# Designing a nanobody against an Aequorivita PAS domain-containing protein

A histidine sits in a short loop between helices of the target, a PAS domain-containing protein from Aequorivita. Around it lie phenylalanines, isoleucines and charged side chains.

Target sequence: MEQENDFIKREIQKLTMILMKLFDKTSSADVNSFEAVVFETNEKLEEFFGFTLNEIATTENSKLMEKAESFHEVHLEKLIEVVYQIIQKSEEVKMDFDFETKELSKKLLLMIDFANDKSKSFSVERMNMKSQLIKNSNK

Starting nanobody: QLQLVESGGGLVQAGGSLRLSCTASGSIYFMGWFRQGPGKEREFVAYIYVYSRNAYYADSVKGRFTISRDNAKNTLYLQMNSLKSEDTAVYYCAAVGPRSPDDELVWGKGTRVTVSS

All structures and binding effects here are computed, and none has been tested experimentally. Numbering runs sequentially along each chain, without an antibody scheme.

That histidine, target H72, initially joins I12 in contacting binder Y29 and D103. Binder Y51 lies against target F48, F49, S70 and F71, while binder F30 covers target F7 and I8. Each round changes the baseline, the best nanobody so far.

## Round 1: Y51→V

What happens when valine replaces binder Y51?

Prediction: The change is predicted to improve binding greatly and enters the baseline. Valine keeps contact with target F49, S70 and F71, giving up F48 and a hydrogen bond to H75. Binder Y49 and the I28 backbone gain hydrogen bonds to target E11 and S70, respectively, although other contacts disappear. The smaller side chain may let the nanobody settle differently.

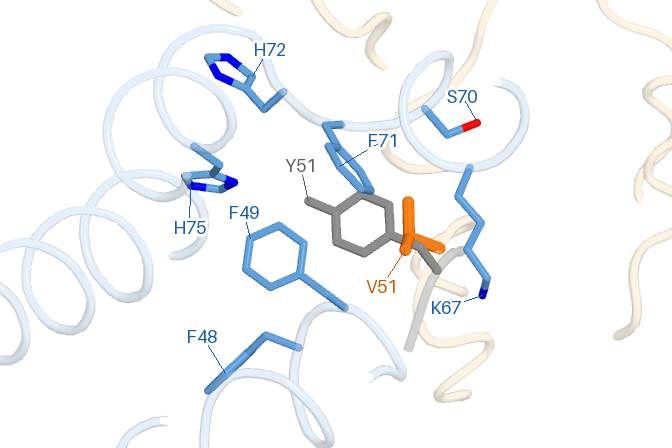
Y51→V near target F49, S70 and F71, with the old side chain gray, the new one orange and target residues blue. The close-ups each come from a single predicted structure, whose polar contacts are dashed; some don't hold up in repeat predictions, and the text doesn't count them.

## Round 2: R99→D

What does reversing the charge at binder position 99 do?

Prediction: Predicted binding is much weaker, so arginine stays. It rests against target E73, close to the positive K118. The variant cannot be placed reliably, but repulsion from E73 could outweigh any attraction to K118.

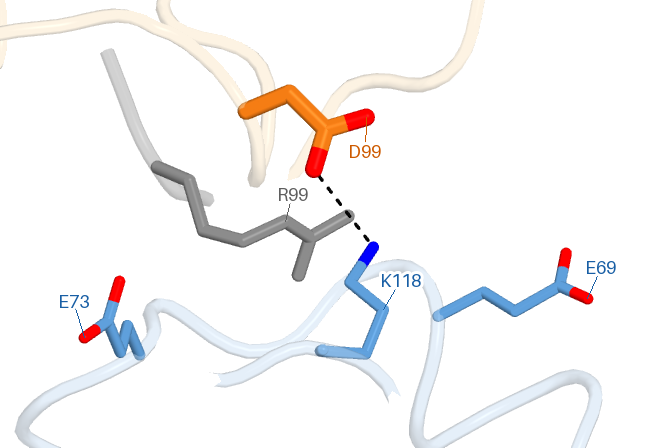
R99→D with target E69, E73 and K118.

## Round 3: S27→R

How does arginine fare in place of binder S27?

Prediction: It is predicted to impair binding severely and is dropped. Serine only grazes target E69, and modeling finds no dependable arrangement with arginine. The contacts leave this large effect unexplained.

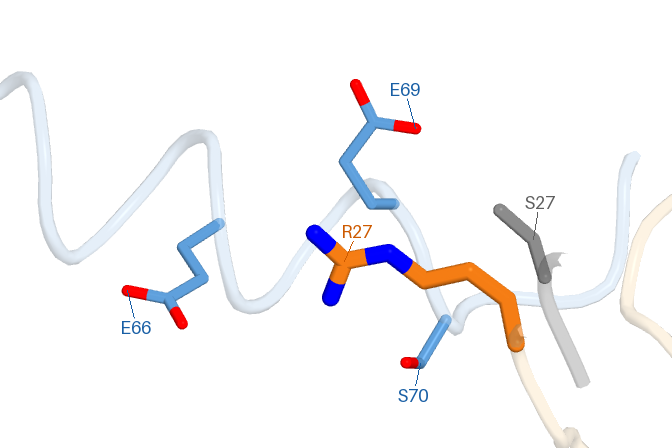
S27→R with target E66, E69 and S70.

## Round 4: D103→E

What if binder D103 grows by one carbon?

Prediction: Predicted binding weakens sharply, and the baseline stands. Aspartate lies against target I12 and H72, hydrogen-bonding to the histidine. The glutamate variant's placement is uncertain; its extra length may push the charge out of position.

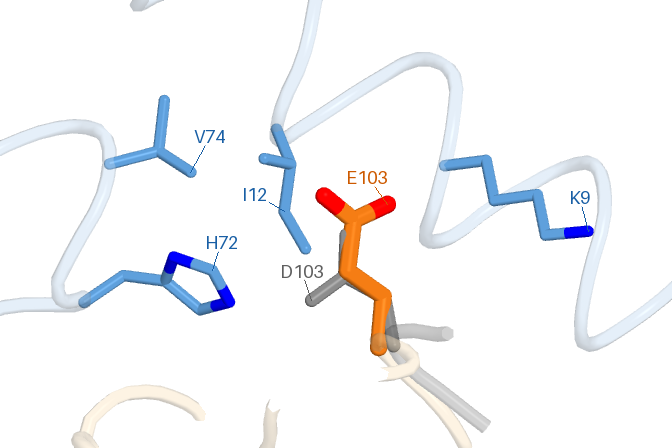
D103→E with target I12 and H72.

## Round 5: Y47→A

What follows from trimming binder Y47 to alanine?

Prediction: The change is predicted to impair binding, so tyrosine remains. Its ring touches target F7, whereas alanine makes no consistent contact. Binder Y49 also loses its hydrogen bond to target E11, and both losses may contribute.

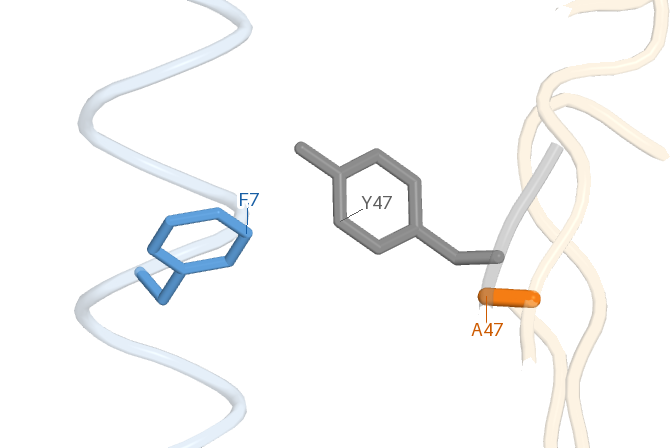
Y47→A with target F7.

## Round 6: Y29→R

How does the interface respond to arginine at binder position 29?

Prediction: Predicted binding is far weaker, and the change is discarded. Tyrosine nestles against target I12, H72 and H75. No reliable complex emerges with arginine, whose flexible, charged chain may suit this surface less than a ring does.

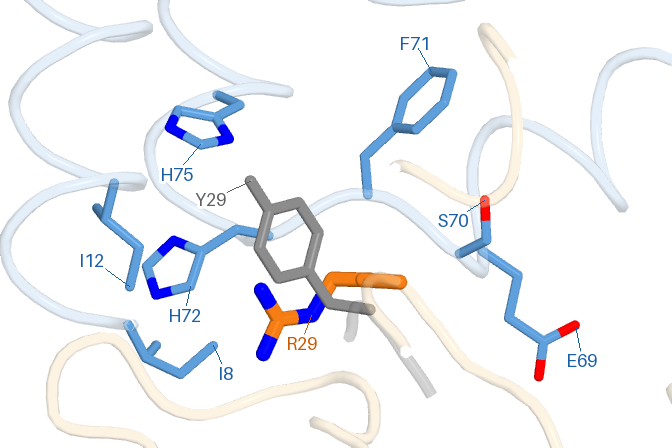
Y29→R with target I12, H72 and H75.

## Round 7: Y29→L/N54→S

What about leucine at binder position 29 together with serine at 54?

Prediction: The pair is predicted to impair binding greatly, and neither is kept. In the baseline, Y29 meets target I12, H72 and H75, while N54 hydrogen-bonds to the target E47 backbone. The variant's contacts are uncertain, and neither change can be blamed alone.

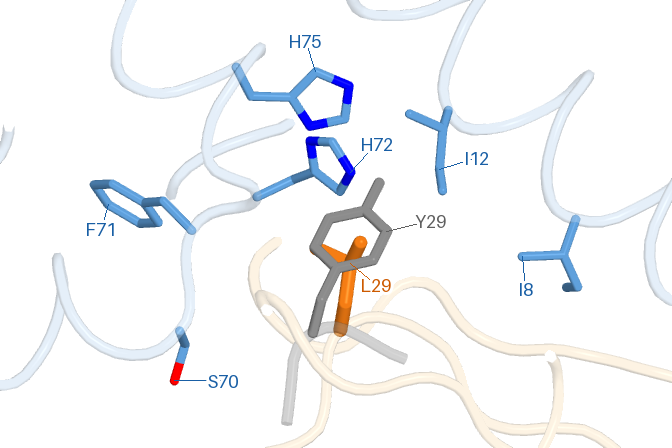
Y29→L with target I12, H72 and H75.

## Round 8: P98→H

What does exchanging binder P98 for histidine bring?

Prediction: Much weaker predicted binding leaves proline in place. It fits against target S70 and F71, and its backbone hydrogen-bonds to that of target E73. Histidine yields no trustworthy placement, perhaps because proline's compact, rigid ring helps shape this loop.

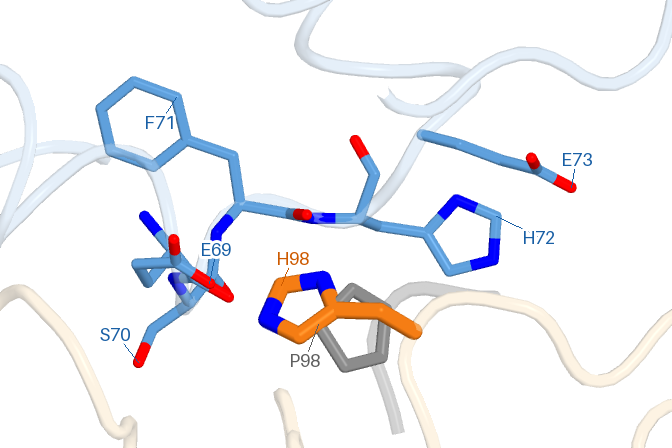
P98→H laid onto the earlier design's pose, with target S70, F71 and E73.

## Round 9: S52→G/D103→F

What happens with glycine at binder position 52 and phenylalanine at 103?

Prediction: Predicted binding is stronger, and both join the baseline. Phenylalanine gives up aspartate's hydrogen bond but keeps contact with target I12 and H72, adding Q13, V74 and H75. Serine rested on target F48, whereas glycine only skims E46 through G50. Binder Y29 also gains a hydrogen bond to target H75. Broader packing by the new ring plausibly helps, though this round cannot separate the changes.

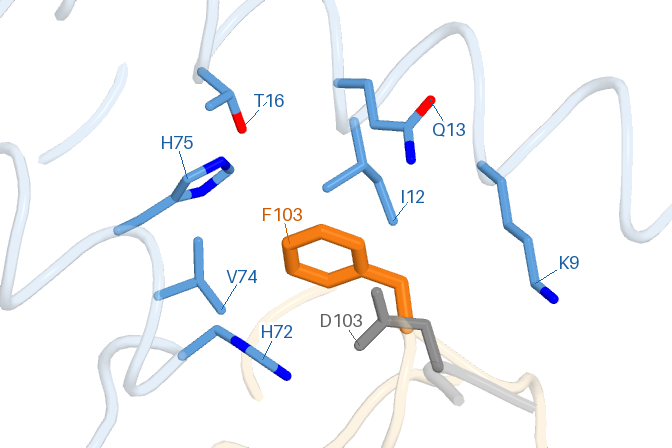
D103→F with target I12, Q13, H72, V74 and H75.

## Round 10: F103→L

How does leucine compare with binder F103?

Prediction: Leucine is predicted to impair binding markedly, so phenylalanine stays. Leucine touches target K9, I12 and H72 but loses Q13, V74 and H75. Hydrophobicity alone seems insufficient without the ring's reach.

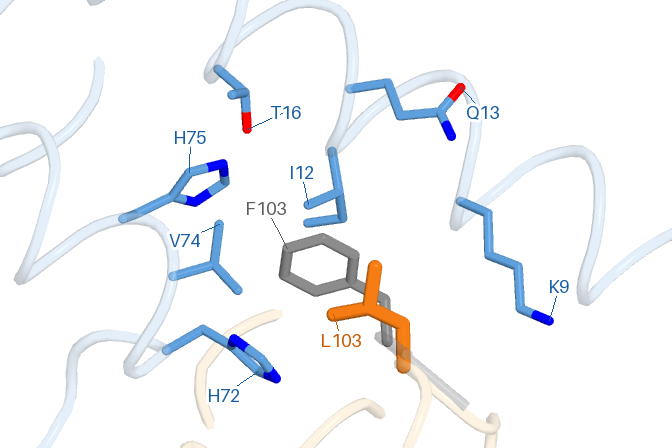
F103→L with target K9, I12, H72 and V74.

## Round 11: D102→N

Does removing the charge from binder D102 matter?

Prediction: Predicted binding is essentially unchanged, and the baseline keeps aspartate. Its salt bridge with target K9 becomes a glancing contact with asparagine. The bridge may contribute little overall, perhaps because water competes for both charges.

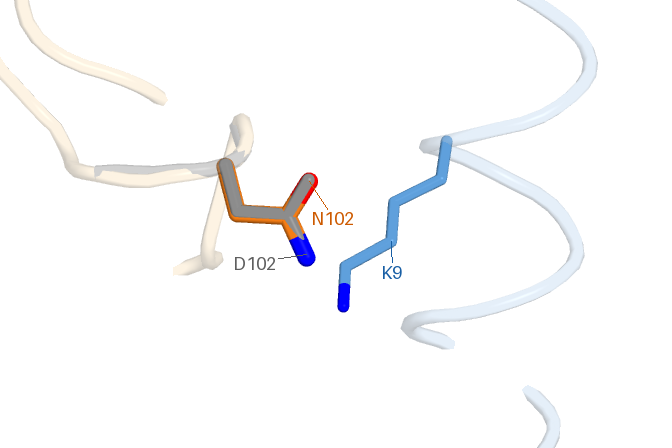
D102→N with target K9.

## Round 12: I28→T

What is the effect of threonine at binder position 28?

Prediction: It is predicted to improve binding and is carried forward. Threonine is smaller and more polar than isoleucine, but both merely brush target S70. The contacts do not explain the gain.

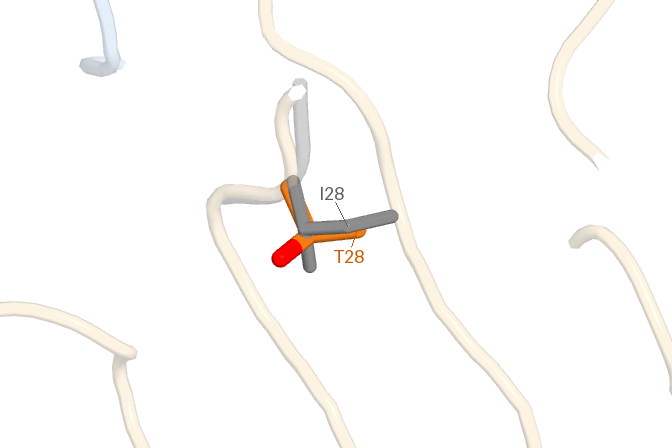
I28→T, with no target residue close enough to be drawn.

## Round 13: F103→Y

What does adding a hydroxyl to binder F103 do?

Prediction: Predicted binding becomes far weaker, so phenylalanine is retained. Tyrosine keeps target I12, Q13 and H72 and hydrogen-bonds to T16, but loses V74 and H75. Accommodating the hydroxyl may draw the ring away from more valuable packing.

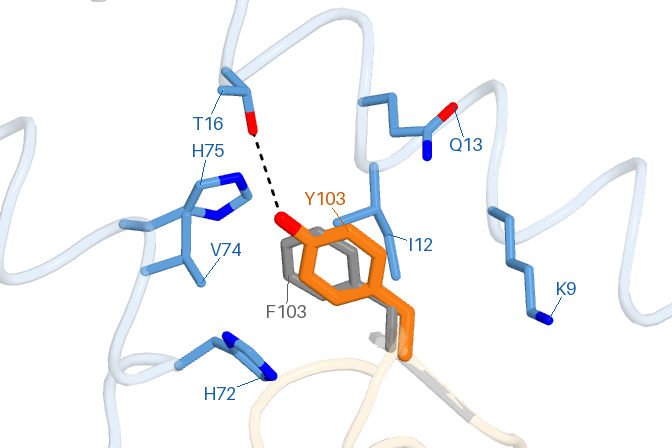
F103→Y with target T16, H72, V74 and H75.

## Round 14: V51→Y

What if tyrosine returns to binder position 51?

Prediction: Stronger predicted binding makes this the baseline. Like valine, tyrosine contacts target K67 and F71; it gives up F49 and adds a backbone-to-backbone hydrogen bond with target G50. That bond was absent at the start. Intervening changes, possibly the neighboring glycine, may explain why the preference from round 1 reverses.

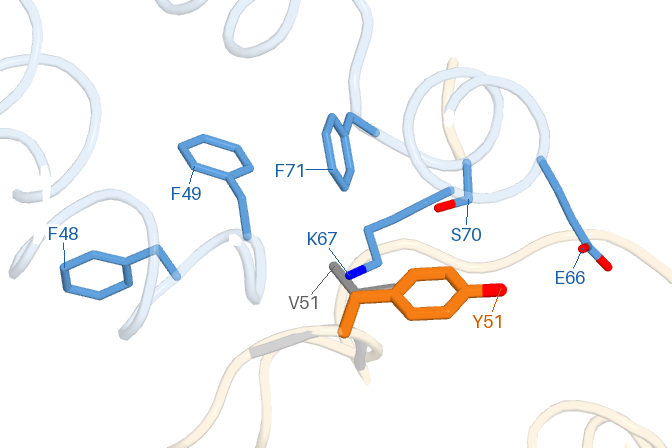
V51→Y with target F49, K67 and F71.

## Round 15: P98→Y

How does tyrosine perform at binder position 98?

Prediction: The change is predicted to impair binding and is set aside. Tyrosine preserves the backbone bond to target E73 and reaches F114 and K118, while binder R99 gains a salt bridge to E73. However, both position 98 and binder Y29 lose target S70. Proline's fit may matter more than the added contacts.

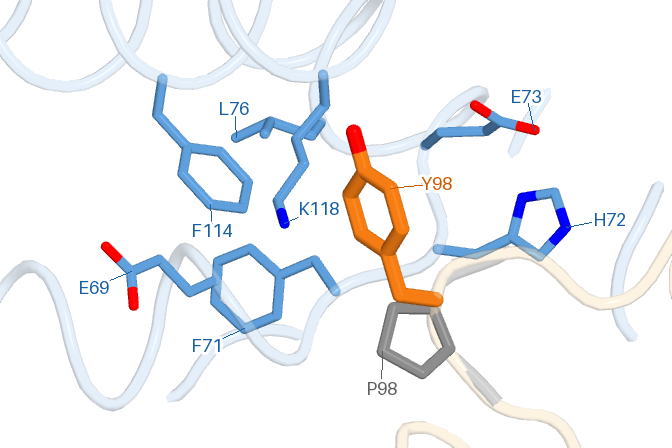
P98→Y with target E73, F114 and K118.

## Round 16: Y49→F

What follows when binder Y49 loses its hydroxyl?

Prediction: Predicted binding stays about the same, and tyrosine remains. Both rings lie against target L15 and F48, with phenylalanine also touching I12. The hydroxyl appears dispensable in this baseline.

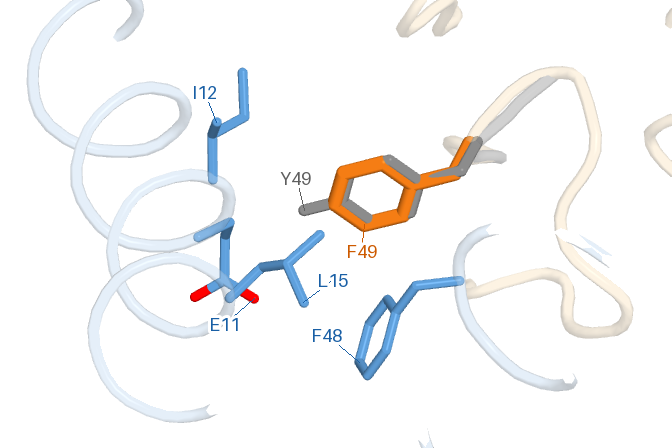
Y49→F with target I12, L15 and F48.

## The final design: I28→T/S52→G/D103→F

The best design overall comes from round 14, with much stronger predicted binding than the start.

Final nanobody: QLQLVESGGGLVQAGGSLRLSCTASGSTYFMGWFRQGPGKEREFVAYIYVYGRNAYYADSVKGRFTISRDNAKNTLYLQMNSLKSEDTAVYYCAAVGPRSPDFELVWGKGTRVTVSS

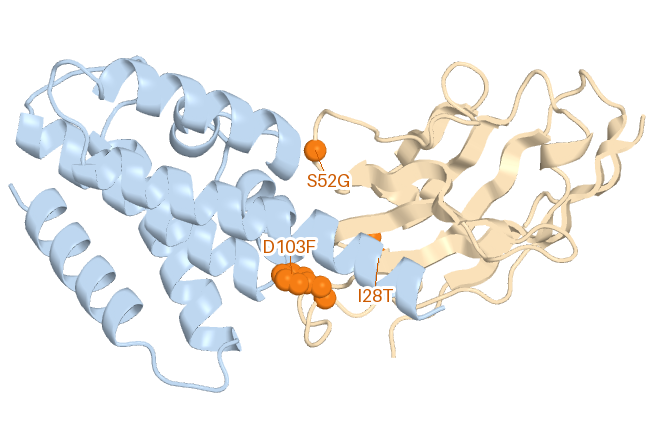
The final complex, with the target pale blue, the binder pale orange and side chains that differ from the start as orange spheres.

What does this target want from a binder?

The predictions favor aromatic rings around target H72 and H75: tyrosine at binder position 29, hydrogen-bonding to H75, and phenylalanine at 103, spanning target I12 to V74. They also favor binder P98 and R99 beside target E73, Y47 over alanine, and T28 over isoleucine. At binder position 51, the preference depends on context, with tyrosine ahead once T28, G52 and F103 are present. The charge at 102 and hydroxyl at 49 appear optional.

In the binder, the predictions argue against arginine at 27 or 29, the Y29→L/N54→S pair, histidine or tyrosine at 98, aspartate at 99, and glutamate, leucine or tyrosine at 103.